# Side-chain swaps in a minibinder against an Rrf2 family regulator

The site on this Rrf2 family transcriptional regulator from Syntrophobacteraceae mixes greasy helical surfaces with charged side chains and a loop. A binder must cover the hydrocarbon without stranding polar groups away from water.

Target sequence: MRLSTRAHYAVRAVLDLAIHAVDRPVPIQEIAERQAISQAYLEQLFAKLRRGRIIRSVRGPRGGYLLARPAAEVTLAEIMEWVDEPLEPVACLDKDGHCDREGGCNTHQIWRDLGRHIRSFLESLTVEQALRDAQVEESVNATDTGRQSLSSGG

Starting 79-residue minibinder: RRREAREIRNSRMLQRFRPLRRSLIQRYGINEGFEEMLEMLEQLEEFLFEILVYIWRARGRLSEEEEEEEEEEEEDDDQ

Predicted starting complex, target first:
Amino acid sequence: MRLSTRAHYAVRAVLDLAIHAVDRPVPIQEIAERQAISQAYLEQLFAKLRRGRIIRSVRGPRGGYLLARPAAEVTLAEIMEWVDEPLEPVACLDKDGHCDREGGCNTHQIWRDLGRHIRSFLESLTVEQALRDAQVEESVNATDTGRQSLSSGG
Amino acid sequence: RRREAREIRNSRMLQRFRPLRRSLIQRYGINEGFEEMLEMLEQLEEFLFEILVYIWRARGRLSEEEEEEEEEEEEDDDQ
């Protein structure tokens, strides 16, 4: 498995959309500027992510992009897979899916098992979970707007 | 910067990943290809770390810039 620049920026772009495209679609230019990558490159990623129904476009002068599904339903695994990042650690199978076995391919079994564990981990990691995992403390007092404790009881 | 790294290091995502990495290393650590496996697991952890850094900075960037300006101006003492 190789964690390419493609997978990295695809995940970041989807996260950027989840952060900024809450109330309105976000133009791709804004995302490209925040990510410091070319718009043409981002358009290539977005074409694949649209095909995966991870993002959707909205036409018009106030258009742009939104998540196509709730952030809680989009996993990092599927983002990476849709932009052609295989989650299998090694491609020891040929293009026909055959393993060229010579004396029992223990390395093949280990890499396939490793790939399953990594995929399972990334499938458990949604966009929403990643955002929550990055927000650690500032919410402790978010709901406390007043000191009017209900101490009049009784 | 130190607070940012500490928060990311303690993130639930990395706390869940590290035991998985440890388990895989323990299970497969003497097999052929171990160094490649280790390198891949390190690349994955770095990837997760960079994702968390991005989110942290995207959400805290505005407030950090404003707070930083206030702190720098406090060093003015007219003794």
């Amino acid at each position: 498995m190789r964690l390419s620049t493609r997978a990295h920026y695809a995940v970041r772009a989807v996260l950027d959309l989840a952060i900024h495209a809450v109330d309105r679609p976000v133009p791709i230019q804004e995302i490209a500027e925040r990510q410091a990558i070319s718009q043409a490159y981002l358009e290539q990623l977005f074409a694949k992510l649209r095909r995966g129904r991870i993002i959707r476009s909205v036409r018009g002068p106030r258009g742009g992009y939104l998540l196509a599904r709730p952030a809680a339903e989009v996993t990092l695994a599927e983002i990476m897979e849709w932009v052609d990042e295989p989650l299998e650690p090694v491609a020891c199978l040929d293009k026909d899916g055959h393993c060229d076995r010579e004396g029992g391919c223990n390395t093949h079994q280990i890499w396939r098992d490793l790939g399953r564990h990594i995929r399972s981990f990334l499938e458990s990691l949604t966009v929403e979970q990643a955002l929550r995992d990055a927000q650690v403390e500032e919410s402790v007092n978010a709901t406390d707007t007043g000191r009017q404790s209900l101490s009049s009881g009784g | 910067r130190r607070r940012e790294a500490r928060e990311i290091r303690n993130s639930r995502m990395l706390q869940r990943f590290r035991p998985l990495r440890r388990s895989l290393i323990q299970r497969y650590g003497i097999n052929e290809g171990f160094e490649e496996m280790l390198e891949m697991l390190e690349q994955l952890e770095e990837f997760l770390f960079e994702i968390l850094v991005y989110i942290w900075r995207a959400r805290g960037r505005l407030s950090e810039e404003e707070e930083e300006e206030e702190e720098e101006e406090e060093e003015d003492d007219d003794q």

Every structure and every effect on binding described here comes from computational prediction, not measurement. Each step applies one or more swaps to the incumbent, the best design so far. Target residues are labelled as such; all others belong to the binder.

## The edges of the site

Step 1 makes Ala58Gln in helix 3, where alanine grazes target Ile19. Predicted binding is essentially unchanged, and the starting design remains the incumbent. Glutamine packs on target Ile19 and hydrogen-bonds to target His20, perhaps gaining little because water competes for such bonds.

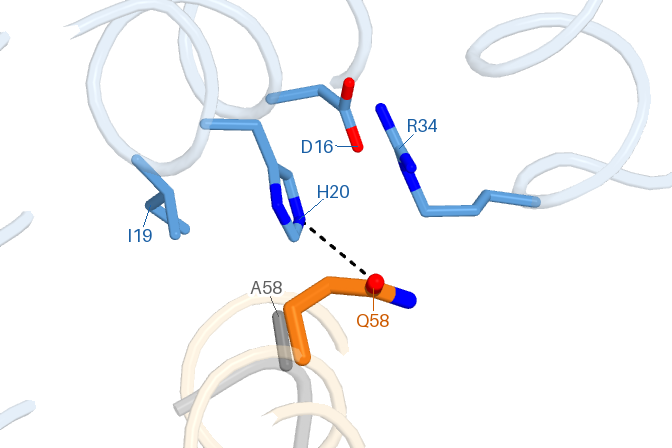
Ala58Gln, with the old side chain gray, the new one orange, and target Asp16, Ile19, His20 and Arg34 blue. Here and below, any dashes link polar atoms that lie close in one sampled model; the text follows the consensus of the predictions, so the two can differ.

In step 2, Ile8Leu changes a helix 1 residue with no steady target contact. The modelled interface improves, and the swap is kept. Leucine packs on target Ala134 and Val136, suggesting that branching farther from the backbone lets it reach this nonpolar patch.

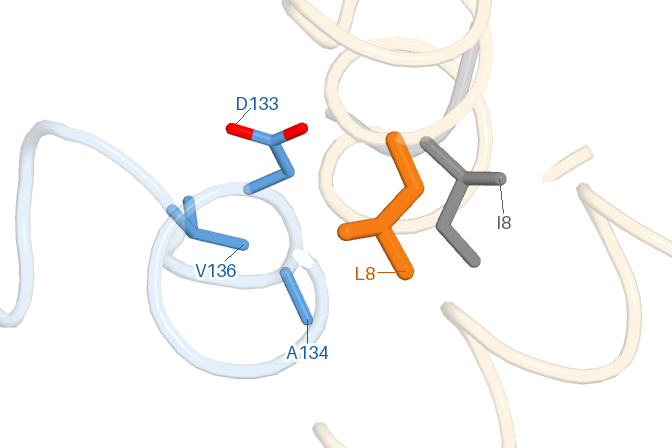
Ile8Leu with target Asp133, Ala134 and Val136.

## The faces of helices 2 and 3

Step 3 combines Met13Arg and Leu52Asn. Met13 packs on target Leu125, Ala130 and Asp133, with a backbone hydrogen bond to the last; Leu52 packs on target Asp133 and Ala134. The modelled interface deteriorates sharply, and both swaps are dropped. Arg13 lies against target Phe121, Leu125 and Asp133 without the backbone bond, while Asn52 only skims the surface. Polar groups probably suit this greasy patch poorly, though either swap could be responsible.

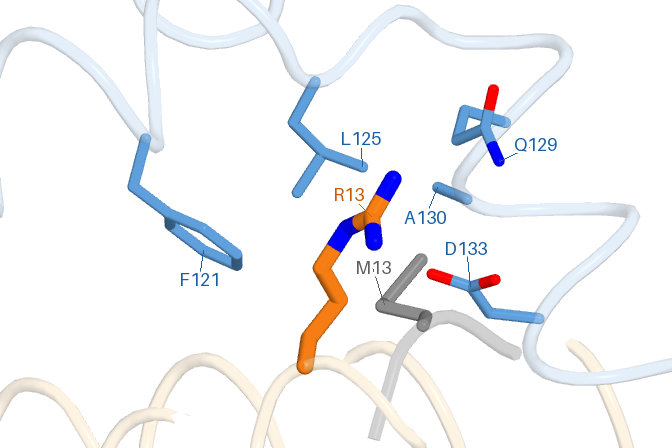
Met13Arg with target Phe121, Leu125, Ala130 and Asp133.

Step 4 pairs Glu36Leu with Ile51Met, whose original residues pack on target Trp111 and Val11, respectively. Predicted binding holds about level, so the incumbent stands. Leu36 keeps the tryptophan contact, and Met51 spreads across target Val11, Leu15, Leu76 and Ala130, with no evident net benefit.

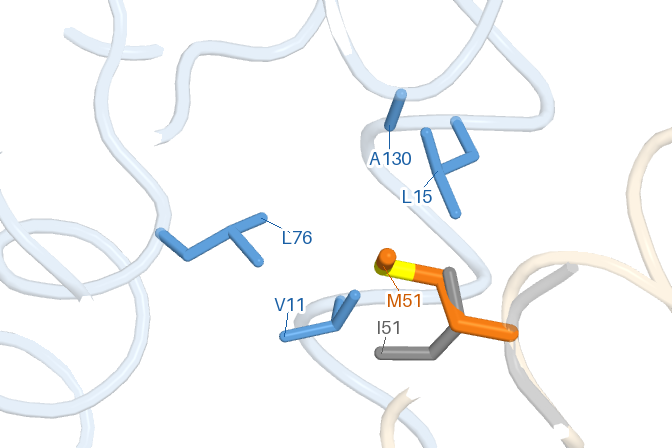
Ile51Met with target Val11, Leu15, Leu76 and Ala130.

Leu52Phe, in step 5, replaces the leucine resting on target Asp133 and Ala134. Predicted binding is reduced, and leucine stays. The ring retains only target Ala134, and Leu8 loses its hold on target Ala134 and Val136. The added bulk may displace helix 1.

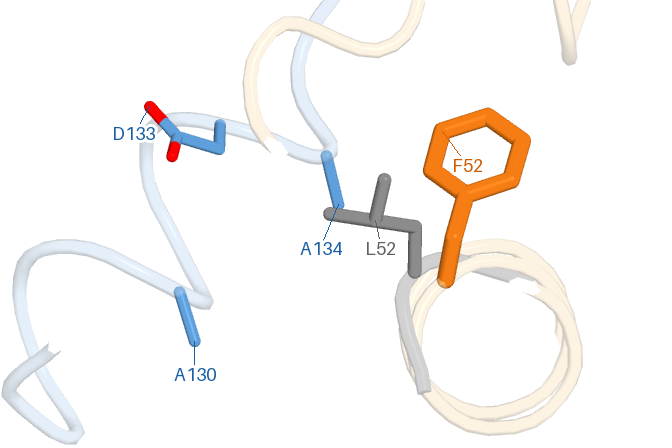
Leu52Phe with target Ala130, Asp133 and Ala134.

Step 6 makes Leu41Asn, where leucine lightly touches target Leu114 and Ile118. The modelled interface deteriorates, and the swap is discarded. Asparagine still brushes target Leu114, but Leu20, Leu24 and Asn31 lose contacts with target Phe121, His117 and Ile110, respectively. A hydrophobic residue here plausibly helps position helix 2.

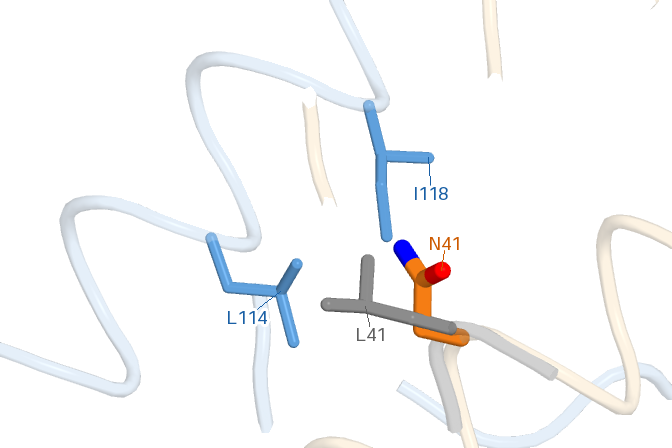
Leu41Asn with target Leu114 and Ile118.

In step 7, Glu73Gly changes a residue late in helix 3 that makes no lasting target contact. Predicted binding is about the same, and the incumbent is retained. Glycine makes no contact either, consistent with a position outside the interface.

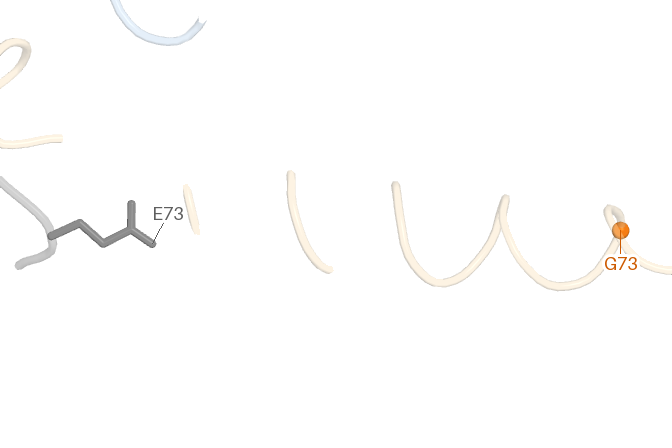
Glu73Gly, with the old binder laid onto the new pose and no target residue close enough to draw.

Step 8 introduces Phe17Tyr and Met40Phe. Phe17 packs on target Phe121, and Met40 on target Met1, Trp111, Leu114 and Ile118. Predicted binding is improved, and both swaps carry forward. Tyr17 preserves the aromatic contact, while Phe40 sits against target Met1, Leu3 and Ile118. A rigid ring may fill that hydrophobic space better, but neither swap is tested alone.

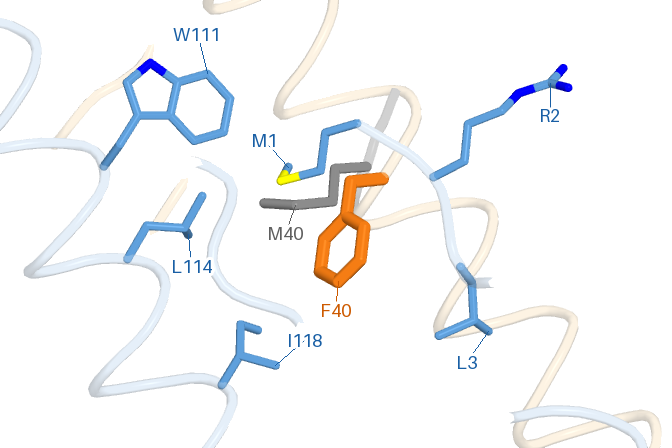
Met40Phe with target Met1, Leu3, Trp111, Leu114 and Ile118.

Step 9 joins Met13Ile to Ala58Gln. Met13 lies on target Leu125, Ala130 and Asp133, and Ala58 on target Ile19. The modelled interface improves, making this design the incumbent. Ile13 keeps methionine's partners and backbone hydrogen bond, Gln58 bonds to target His20, and Arg12 gains a backbone hydrogen bond to target Asp133. The neutral result for Ala58Gln alone hints that the less flexible isoleucine matters, although that test used an earlier incumbent.

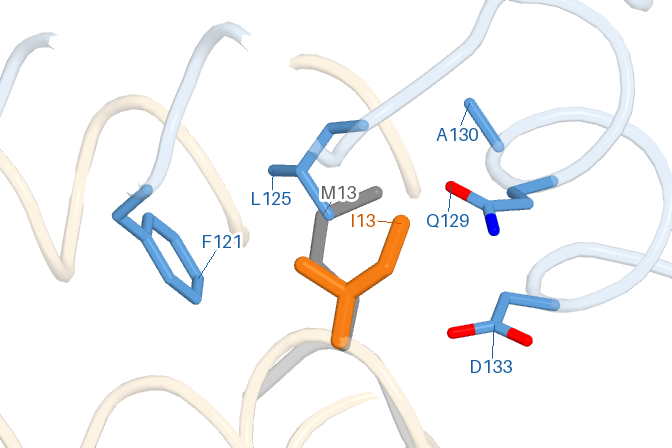
Met13Ile with target Phe121, Leu125, Ala130 and Asp133.

## Loops and flanking positions

Step 10 makes Phe34His in the loop before helix 3, where phenylalanine has no stable target contact. Predicted binding is improved, and histidine is adopted. It only grazes target Ile110, while Met37 gains packing on target Thr107 and Ile110 and some other contacts lapse. The contacts offer no clear explanation; the loop may settle differently.

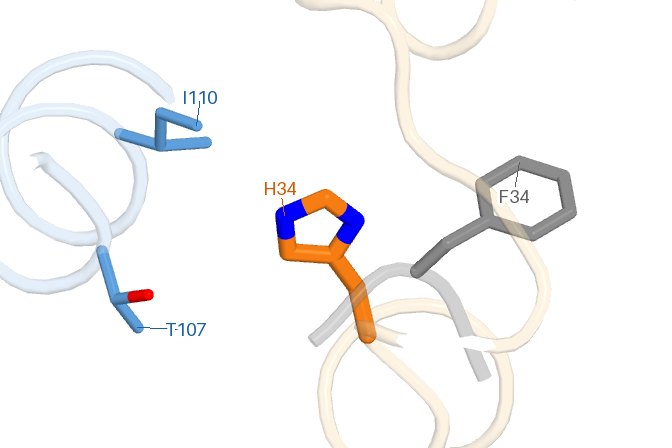
Phe34His with target Thr107 and Ile110.

Glu4Val and Trp56His make up step 11. Glu4 has no steady partner, and Trp56 packs on target Val136. The modelled interface is comparable, and neither swap is kept. His56 maintains that packing and Val4 brushes the same residue, while Arg1 loses its bonds to target Glu138. A large ring appears unnecessary at position 56.

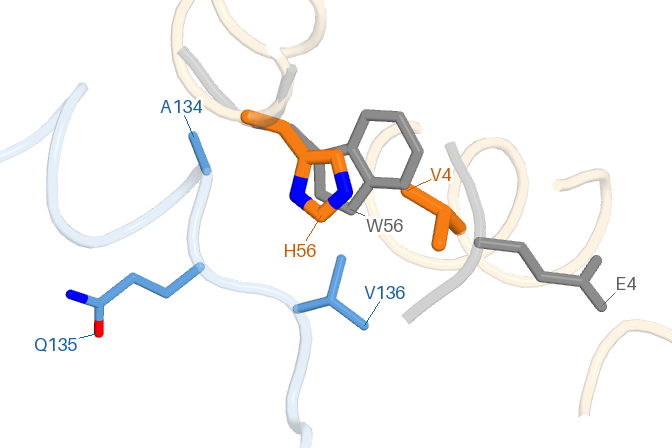
Trp56His and Glu4Val with target Ala134, Gln135 and Val136.

Step 12 combines Glu42Asp, at a position without steady contacts, with Arg59Gln. Arg59 packs on target Leu131 and Val136 and hydrogen-bonds to the former's backbone. Predicted binding is effectively unchanged, leaving the incumbent in place. Asp42 stays clear of the target, and Gln59 bonds to the backbone of target Val136, possibly compensating for the lost interactions.

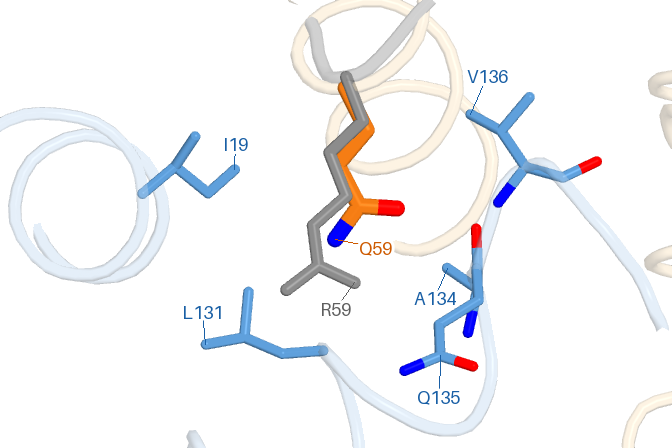
Arg59Gln with target Leu131, Gln135 and Val136.

## The hydrophobic center and its rim

In step 13, Leu41Phe replaces a leucine that now packs on target Leu114. The modelled interface holds steady, and leucine is retained. Phenylalanine meets the same partner. Taken with the asparagine result, this suggests that hydrophobicity matters more here than exact shape.

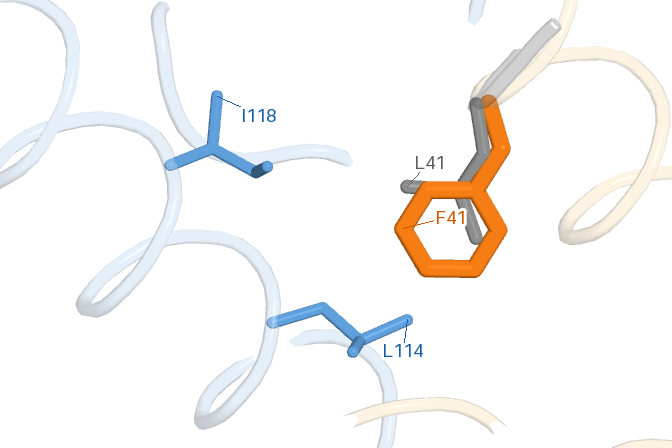
Leu41Phe with target Leu114 and Ile118.

Step 14 pairs Phe47Tyr with Leu48Ile. Phe47 packs on target Leu3, His8 and Val11, while Leu48 skims target Leu76, Phe121 and Leu125. Predicted binding is reduced, and the pair is dropped. Tyr47 hydrogen-bonds to the backbone of target Leu3 and Ser4 but leaves target Val11; Ile48 just reaches target Phe121. The hydroxyl may draw the ring off its nonpolar seat, though isoleucine could also contribute.

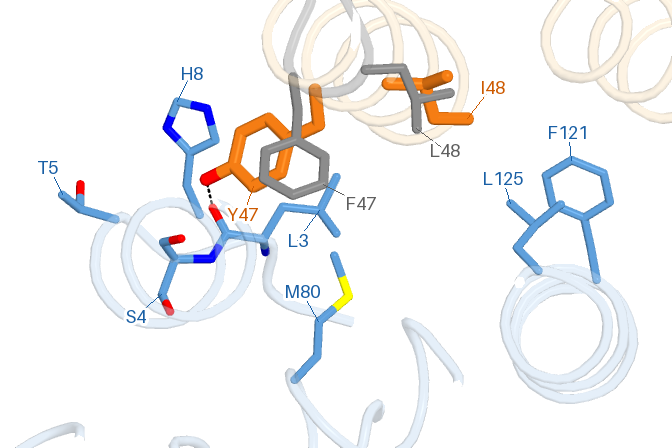
Phe47Tyr and Leu48Ile with target Leu3, Ser4, His8 and Phe121.

Step 15 tests Ile51Met alone, with isoleucine now on target Val11 and Leu15. Predicted binding is much the same, so isoleucine stays. Methionine additionally reaches target Leu76 and Ala130, but the cost of ordering its flexible chain may offset that packing.

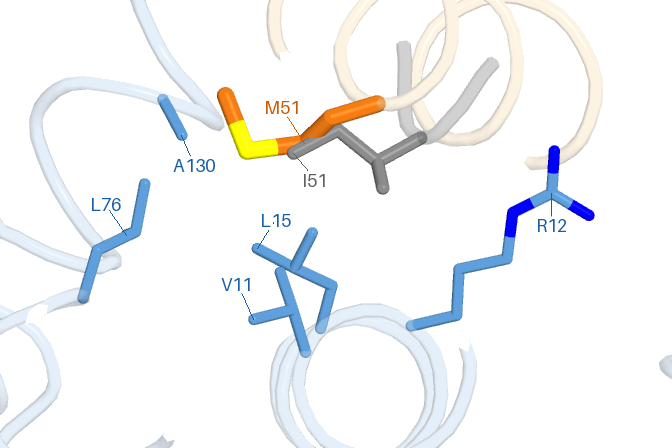
Ile51Met with target Val11, Leu15, Leu76 and Ala130.

Arg27Leu, in step 16, changes a helix 2 residue in faint contact with target His117. The modelled interface shows no clear change, and the incumbent stands. Leucine finds no steady partner, suggesting that this position now contributes little.

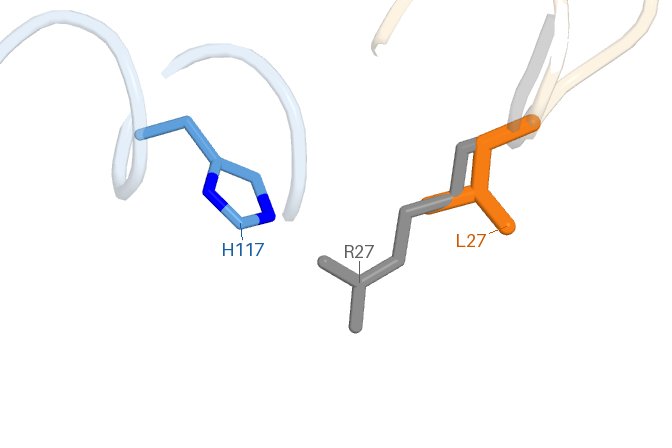
Arg27Leu with target His117.

Step 17 makes Glu36Gln and Leu48Phe. Glu36 brushes target Trp111, and Leu48 lightly touches target Leu76, Phe121 and Leu125. Predicted binding stays about level, and neither swap carries forward. Gln36 packs on the tryptophan and Phe48 on target Phe121, Leu122 and Leu125. Losses elsewhere, including the bond from Gln58 to target His20, may cancel any gain.

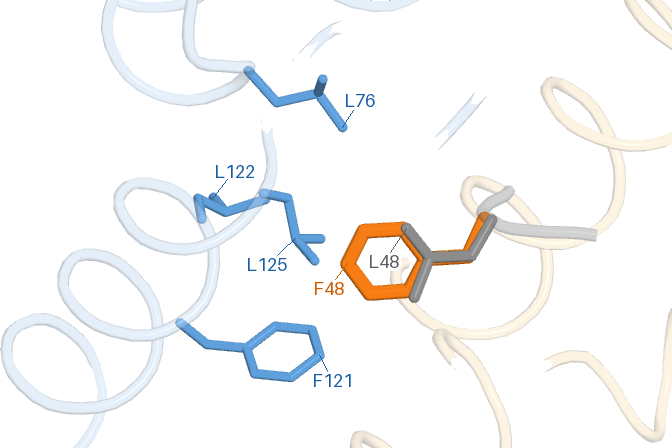
Leu48Phe with target Leu76, Phe121, Leu122 and Leu125.

## The whole interface

The best design is the incumbent from step 10, carrying Ile8Leu, Met13Ile, Phe17Tyr, Phe34His, Met40Phe and Ala58Gln. Its predicted binding is greatly improved over the start, and the interface is modelled with confidence.

Final sequence: RRREARELRNSRILQRYRPLRRSLIQRYGINEGHEEMLEFLEQLEEFLFEILVYIWRQRGRLSEEEEEEEEEEEEDDDQ

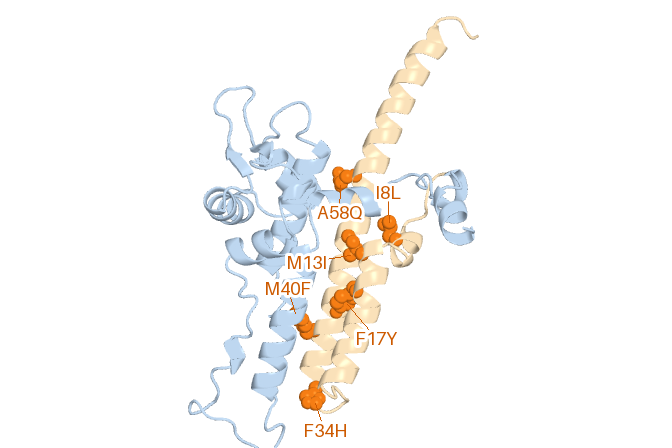
The final complex, with the target pale blue, the binder pale orange and side chains that differ from the start as orange spheres.

The predictions favor a continuous hydrophobic face. Met37, Phe40, Leu41 and Leu44 cover the region around target Trp111, Leu114 and Ile118, while Phe47, Ile51 and Ile55 extend across target Leu3, Val11 and Leu15. Tyr17 and Leu20 pack on target Phe121. Medium aliphatic side chains at positions 8, 13 and 52 suit the patch around target Ala130 and Ala134.

Polar groups fit the rim, where Arg16, Tyr54 and Gln58 hydrogen-bond to target Ser124, Asp16 and His20, respectively. Arg1 and Arg3 engage the loop leading to target Glu138, and histidine is preferred over phenylalanine at position 34.

The predictions argue against asparagine at position 41, a bulky ring at 52, and the pairs Met13Arg with Leu52Asn and Phe47Tyr with Leu48Ile. They favor hydrophobic side chains that fit without disturbing their neighbors, since extra contacts alone often leave modelled binding unchanged.